Review of a minibinder against an archaeal chorismate mutase

Target, chorismate mutase from unclassified Candidatus Bathyarchaeota (possibly one domain of it): MSEKINELRQKIDEIDEKILLLLKERFEIVKEIGREKHKHGMPLRDLERENEKYKQIMEKALKLKLDPKAVKEVYQKIINMSVRVQKSAPRCKF

Starting design, a minibinder of 89 residues: SLENLSRAERRRIRRKLMRIVRESLQEDQEELRELIREYREARRRLARSGSEEDRERVEELQEDIEDVQHQYRNDMNLLRQLMKEDAAD

The two are predicted to dock like this:
Amino acid sequence: MSEKINELRQKIDEIDEKILLLLKERFEIVKEIGREKHKHGMPLRDLERENEKYKQIMEKALKLKLDPKAVKEVYQKIINMSVRVQKSAPRCKF
Amino acid sequence: SLENLSRAERRRIRRKLMRIVRESLQEDQEELRELIREYREARRRLARSGSEEDRERVEELQEDIEDVQHQYRNDMNLLRQLMKEDAAD
């Protein structure tokens, strides 16, 4: 009876691993962007760019039939984590 | 993005996003008030204890406050952008 559920849970575990790997890759790119911004004297946060990203993410969520508010909230956490990673970069933890 | 949709459909989606962002602004304000209250209490506790645990709590709350302040600023600017686009369309 629960064999099907166990199979689906394993598929979710595999997807979760992929999500974590993509988040890691995203953070590495964000760190590189932060280094470029520092080199050119640019601010780390750009409200106009963040606003456009949130708009795009909510629009893509609607297209994928996902809840745009929930997806916005997930991306708020991802972006906040990204800013923290950029602030840490000068310490050369990597 | 929305270029393949009719004007009416684009307006409908935009107004849905505006409603979502207005709700988010209200939630941001409430969360910020709660975090500031917790931050003030955590600071008083740290002043009494000097402990590493209390220091870490204060730092966590400080980061949370900065996140919510920025979210509020983003939501405010996004709402203004959507309202401007709505008036032009």

The site was a mostly helical surface of the target, with nonpolar patches around L47 and Y54 and around M58, L62 and P68, set among many charged side chains. Binder helix 1 rested L17 and I20 against the M58 and P68 patch and paired E23 and E27 with target K69. Binder helix 2 ran from target R84 and K87, past N80, E50 and Y54, to K55.

The structures and binding effects described here were all computed rather than measured, so however plausible, they remain predictions. Each design added mutations to the baseline, meaning the best binder up to that point, beginning with the starting design.

1. Once L2P and N74D were in the sequence, predicted affinity was far lower. Binder L2, in the opening loop, had rested on target E59, while N74 in helix 2 had hydrogen-bonded to target E50 and lain against Y54. The mutant could not be placed reliably on the target. An aspartate beside E50 may have been repelled, but its effect could not be separated from the proline's.

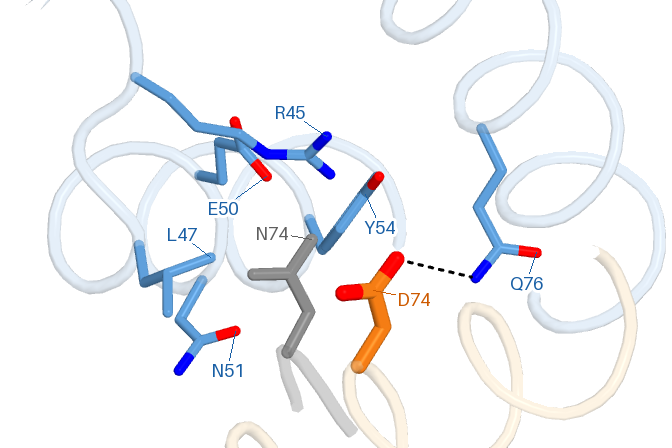
Binder N74D, with the old side chain in gray, the new one in orange, and target residues including L47, E50 and Y54 in blue. Throughout, dashed lines are the polar contacts of just the one model drawn; a bond that most other predictions lack is treated as absent in the text.

2. With D75A and L82D evaluated together, the binder was predicted to bind more weakly than the baseline. In helix 2, D75 had formed a salt bridge with target K72, and L82 had only grazed target K55. No dependable model of the complex emerged. Alanine cannot pair with a lysine's charge, which offered one possible reason for the loss.

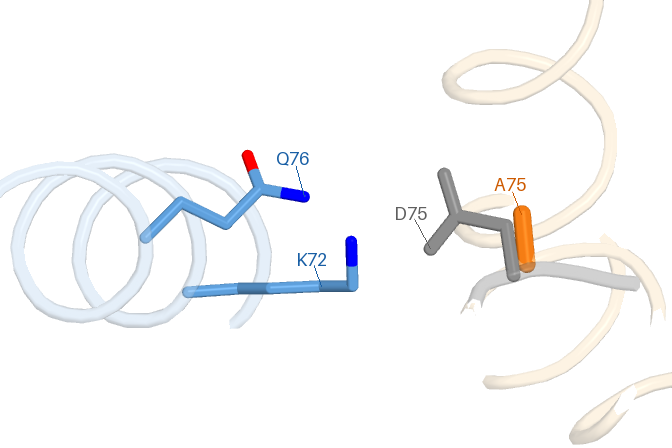
Binder D75A beside target K72 and Q76.

3. Computed for I20L, E63Y, H70K and E85D: much weaker binding to the target. Binder I20 had contacted target P68 and K69, and binder E63 and E85 had paired with target R84 and K55, respectively. Binder H70 had hydrogen-bonded to target R45 and E50. A lysine there would bring positive charge close to R45, but with the bound arrangement uncertain, no single mutation could be blamed.

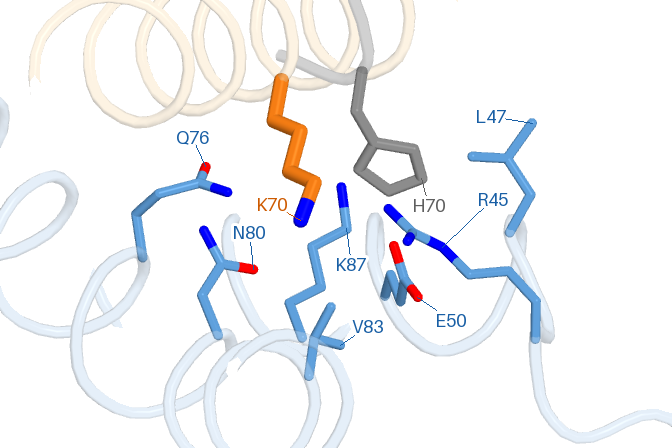
Binder H70K among target residues including R45, L47, E50 and N80.

4. Against the baseline, I20M, E27G, E63W and E85K likely lost on predicted binding, and by a wide margin. The three binder glutamates had formed salt bridges with target K69, R84 and K55, and I20 had sat against target P68 and K69. The new contacts could not be established. Stripping acids from a surface that faced basic residues was plausibly costly, and glycine may also have loosened helix 1. The starting design remained the baseline.

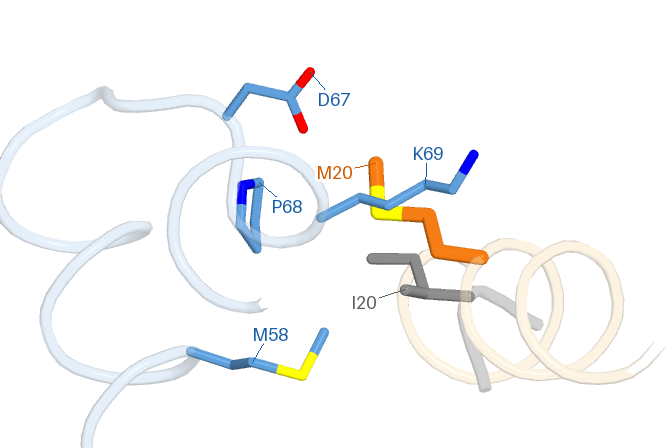
Binder I20M near target M58, P68 and K69.

5. Once L17F and N77Y were in place, predicted affinity was higher, and both mutations were carried forward. In helix 1, L17 had contacted only target M58, whereas F17 spread across M58, E59, L62 and P68. In helix 2, N77 had hardly reached target L47 and N51, whereas Y77 lay against L47, E48 and N51. Both rings appeared to cover surface that the smaller side chains had left open, although their separate shares of the gain were unknown.

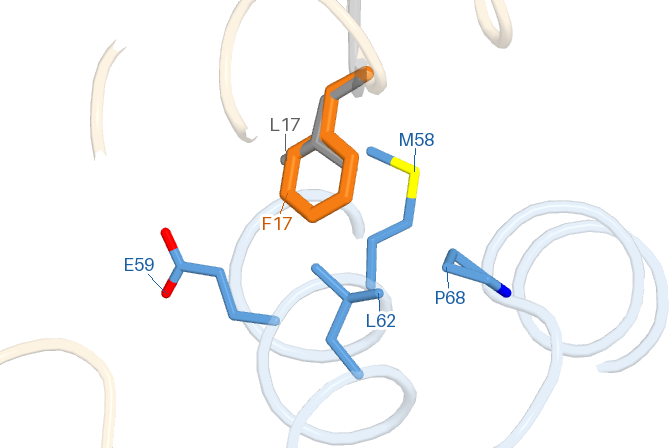
Binder L17F with target M58, E59, L62 and P68.

6. S24D and L78M were evaluated next, and this binder was predicted to bind more strongly than the baseline, which it replaced. In helix 1, S24 had hydrogen-bonded to target K72; D24 formed salt bridges with both K69 and K72, despite lying near the target's acidic E73. In helix 2, L78 had merely brushed the surface, while the flexible M78 settled against target N51, Y54 and K72. Binder I20 also gained contact with target M58. Better charge pairing, closer packing or both could have accounted for the improvement.

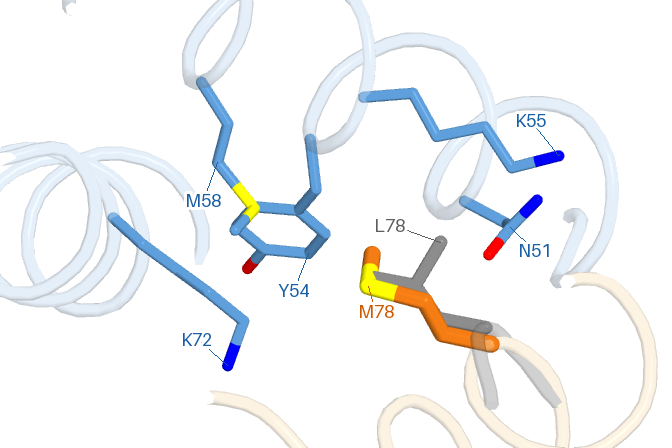
Binder L78M with target N51, Y54, K55, M58 and K72.

7. Computed for Q71K and D75S: far weaker binding. Binder K71 still lay against target Q76 but lacked the glutamine's hydrogen bond to N80. Binder S75 gave up the salt bridge to target K72 and scarcely reached K72 or Q76. The middle of helix 2 thus lost polar links and became more positive opposite a lysine-rich surface, which probably explained the drop.

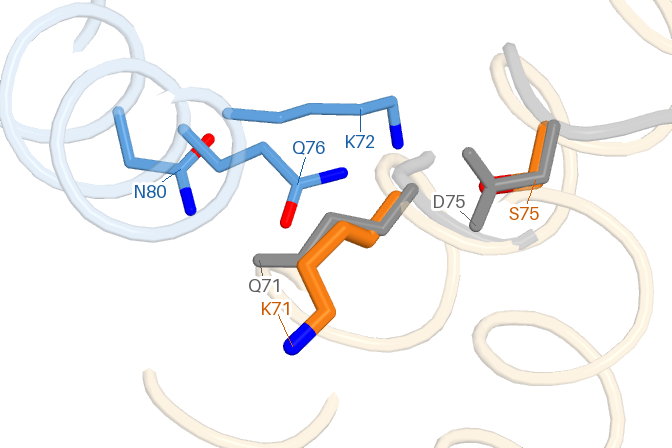
Binder Q71K and D75S opposite target K72, Q76 and N80.

8. Against the baseline, N4G, D24E, Q71N and N74L likely won on predicted binding, and all four were kept. Binder E24 retained the salt bridge to target K72 and traded the one to K69 for packing against K69 and E73, though the like charge of E73 stayed close. Binder N71 held the hydrogen bond to target N80 but no longer lay on Q76. Binder N74 had by then been resting on target L47 and Y54 without its original hydrogen bond, and L74 added packing against E50, so a nonpolar residue may have suited the spot. Binder E63 gained packing on target R84, while loop position 4 had no stable contact before or after. None of the mutations could be credited alone.

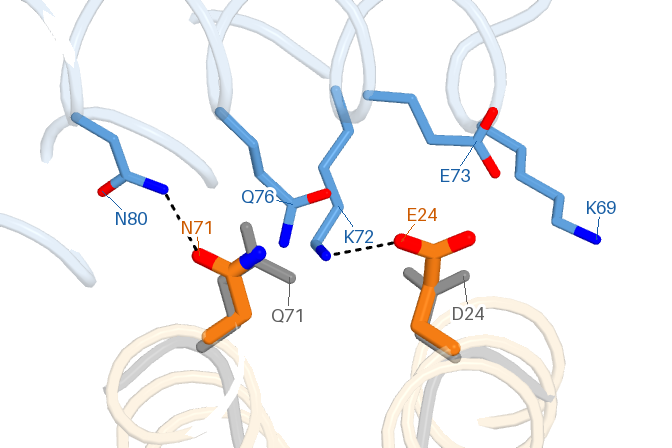
Binder D24E and Q71N with target K69, K72, E73, Q76 and N80.

9. Once S1R, D67T, L74R and Y77M were in the sequence, expected affinity was much lower. Binder R74 gained a salt bridge to target E50 and hydrogen bonds to N51 and Q76, but approached the like charge of K72. Meanwhile binder R1 lost a backbone hydrogen bond to target K63, binder T67 lost the salt bridge to target R84, and binder M77 lost contact with target N51. The hydrogen bond from binder N71 to target N80 also disappeared. The arginine's new interactions apparently did not offset these costs.

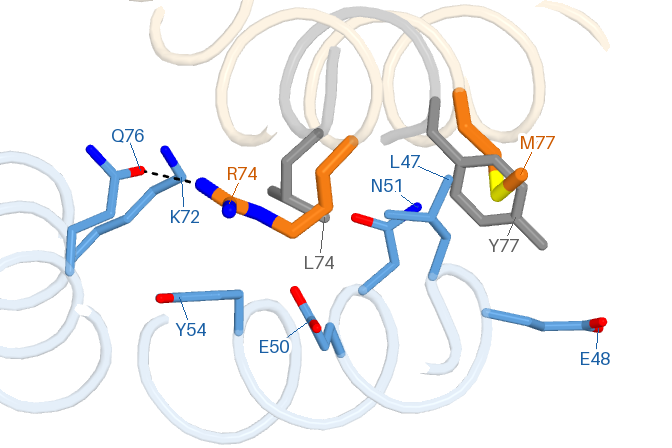
Binder L74R and Y77M with target residues including L47, E50, N51 and K72.

10. Evaluated with L2I and F17L, the binder was predicted to bind far more weakly than the baseline. Binder L2 had touched target E59, and F17 had covered the target patch of M58, E59, L62 and P68. The mutant had no trustworthy placement. Losing the ring was a reasonable suspect, but the starting design had docked with L17, so L2I or the changed surrounding sequence may also have mattered.

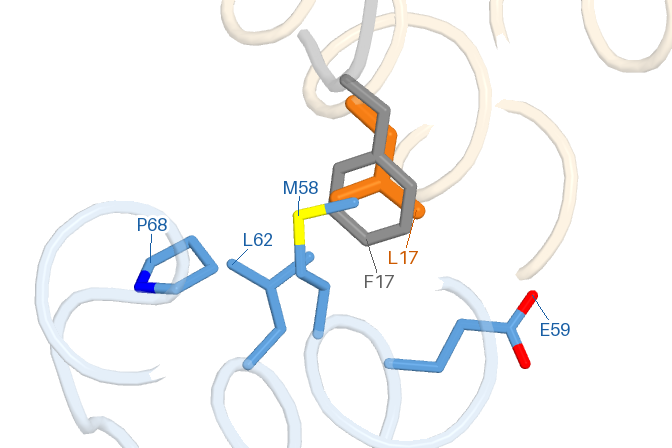
Binder F17L facing target M58, E59, L62 and P68.

11. Computed for F17R, D67T, L74M and D75E: much weaker binding. Binder F17 and L74 had occupied the two nonpolar patches, and D67 and D75 had paired with target R84 and K72, respectively. The modelled complex was too uncertain to read. A charge in place of the ring and the removal of the acid at position 67 were both plausible liabilities, while the two conservative mutations could not be judged separately.

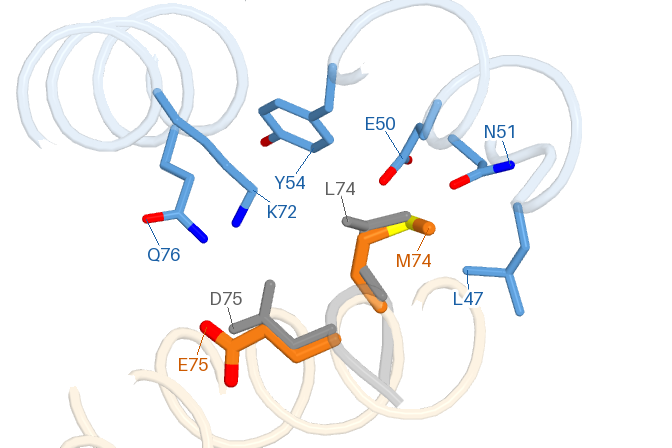
Binder L74M and D75E near target L47, E50, Y54, K72 and Q76.

12. Against the baseline, E63Q and Q81I likely lost on modelled binding. In helix 2, Q63 still lay against target R84 but no longer formed a salt bridge, and position 81 only skimmed target N51 with either side chain. Binder I20 also lost contact with target M58. These small changes did not establish whether the missing charge, the isoleucine or the shift at helix 1 was responsible.

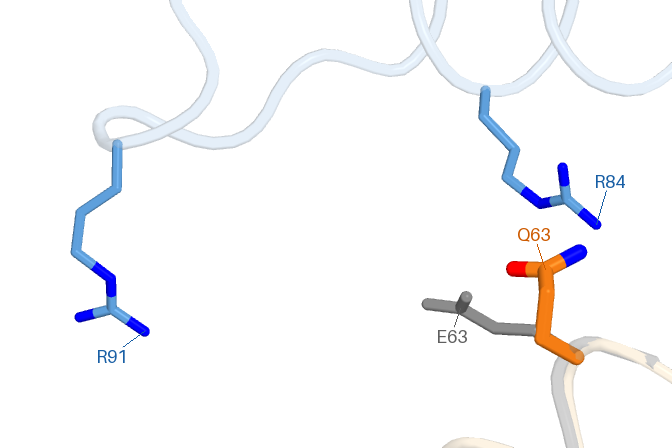
Binder E63Q beside target R84 and R91.

13. Once L2P, H70D, N71D and M78L were introduced, predicted affinity fell sharply. Binder P2 no longer held against target E59. Binder D70 formed a salt bridge with target R45 but abandoned E50, and binder D71 kept the hydrogen bond to target N80 while touching Q76. Binder L78 had just a backbone hydrogen bond to target N51, where methionine had lain against N51, Y54 and K72. Lost packing, including that of binder I20 and E63, may have outweighed the new charge pair.

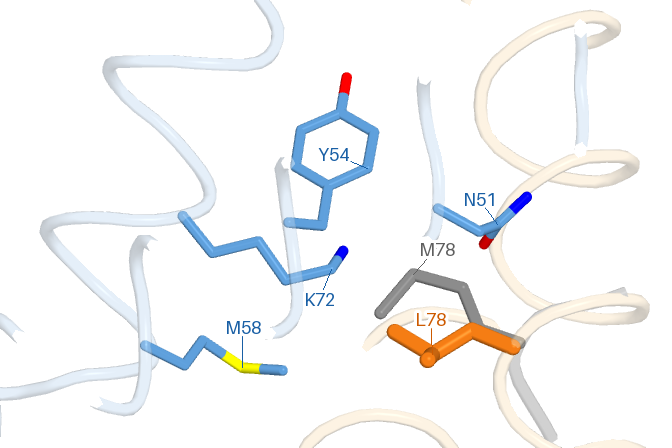
Binder M78L with target N51, Y54, M58 and K72.

14. When E24D and E85Y were evaluated, the binder was expected to bind much more weakly than the baseline. Binder E24 had contacted target K69, K72 and E73, and binder E85 had paired with target K55. No convincing bound arrangement was found. Because D24 had been accommodated in design 6, suspicion fell more on the loss of the acid at position 85, though neither mutation was tested alone.

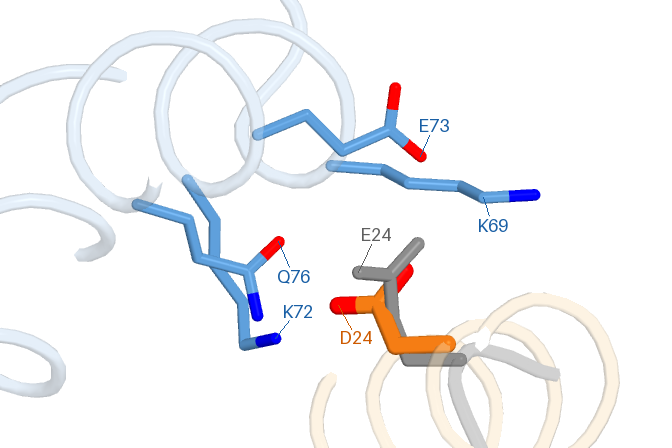
Binder E24D, laid onto the earlier design's pose, near target K69, K72, E73 and Q76.

15. Computed for E63A and Q81T: essentially unaltered binding, so the baseline stood. Binder A63 exchanged its salt bridge and packing with target R84 for a backbone hydrogen bond, and the neighboring binder D64 took up a salt bridge to that arginine. Binder T81 remained at the fringe of target N51. E63 therefore seemed dispensable, perhaps because another acid could stand in, a compensation not seen in design 12.

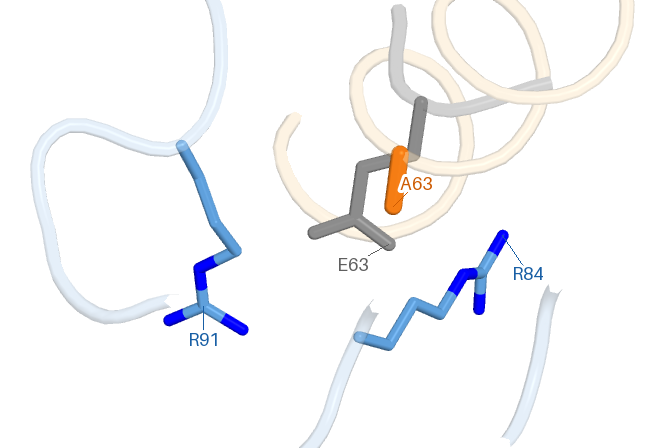
Binder E63A beside target R84 and R91.

16. Against the baseline, F17D and D75E likely lost heavily on predicted binding. Binder D17 made no lasting contact with the patch that the ring had covered, and binder L2, I13 and I20 came away from target E59, L62 and M58, respectively. Binder E75 kept its charge but lost the salt bridge, only grazing target K72 and Q76. This suggested that position 17 supported the packing around it and that side-chain length mattered at position 75.

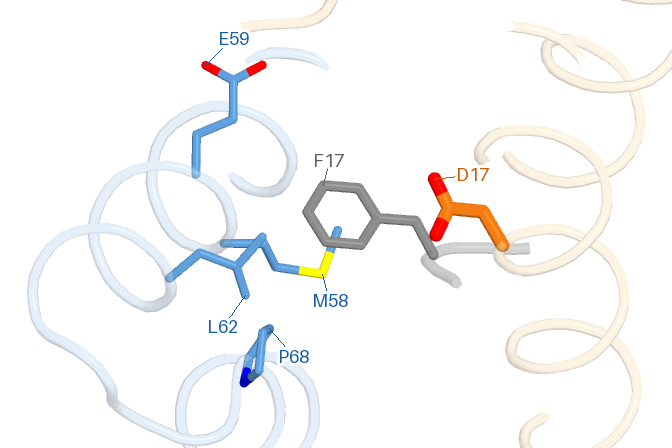
Binder F17D facing target M58, E59, L62 and P68.

17. Once S1M, E24L, H70E and Y77I were in the sequence, computed affinity was far lower. Binder S1 had made a backbone hydrogen bond to target K63, and binder E24 had paired with target K72. In helix 2, H70 had linked target R45 and E50, and Y77 had covered target L47, E48 and N51. The mutant's position on the target was unresolved. A missing salt bridge, a new acid beside E50 and a lost ring were all possible causes.

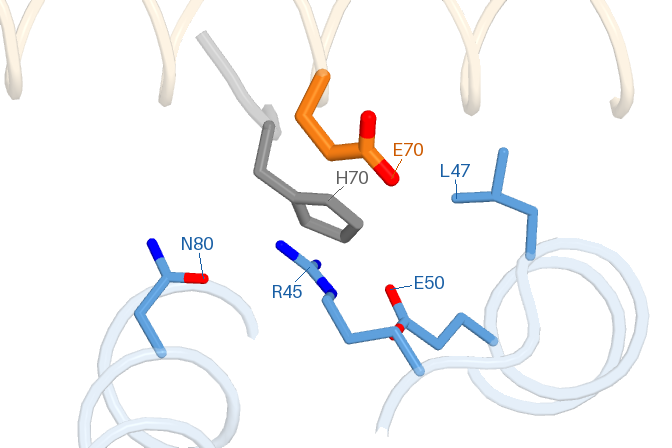
Binder H70E with target R45, L47, E50 and N80.

Design 8 was the best overall, with a confidently modelled interface and far better predicted binding than the start. It carried N4G, L17F, S24E, Q71N, N74L, N77Y and L78M.

Final sequence: SLEGLSRAERRRIRRKFMRIVREELQEDQEELRELIREYREARRRLARSGSEEDRERVEELQEDIEDVQHNYRLDMYMLRQLMKEDAAD

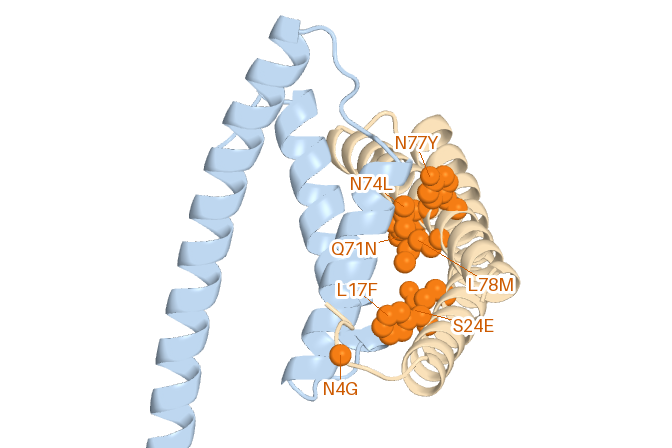
The whole final complex, with the target in pale blue, the binder in pale orange and the side chains that differ from the start as orange spheres.

The predictions favored a binder that covered both nonpolar patches of this target. On helix 1, that meant an aromatic F17, flanked by I13 and I20, over target M58, L62 and P68. On helix 2, it meant a nonpolar L74, an aromatic Y77 and a flexible M78 over target L47, N51 and Y54.

Around these patches, the predictions favored acids opposite the target's basic residues: binder E23 and E27 at K69, binder E24 and D75 at K72, binder D67 at R84, and binder E85 at K55. They also favored retaining hydrogen-bonding side chains, with histidine at binder position 70 for target R45 and E50, and an amide at position 71 for target N80. Positions 63 and 81 tolerated alanine and threonine together, though not glutamine and isoleucine.

The changes to avoid, on these predictions, were a charge at binder position 17, 70, 71 or 74, loss of the ring at 17 or 77, and replacement of D67, D75 or E85, even by the other acid in the last two cases. Every design changed several residues at once, so these preferences for individual positions remained inferences from combinations.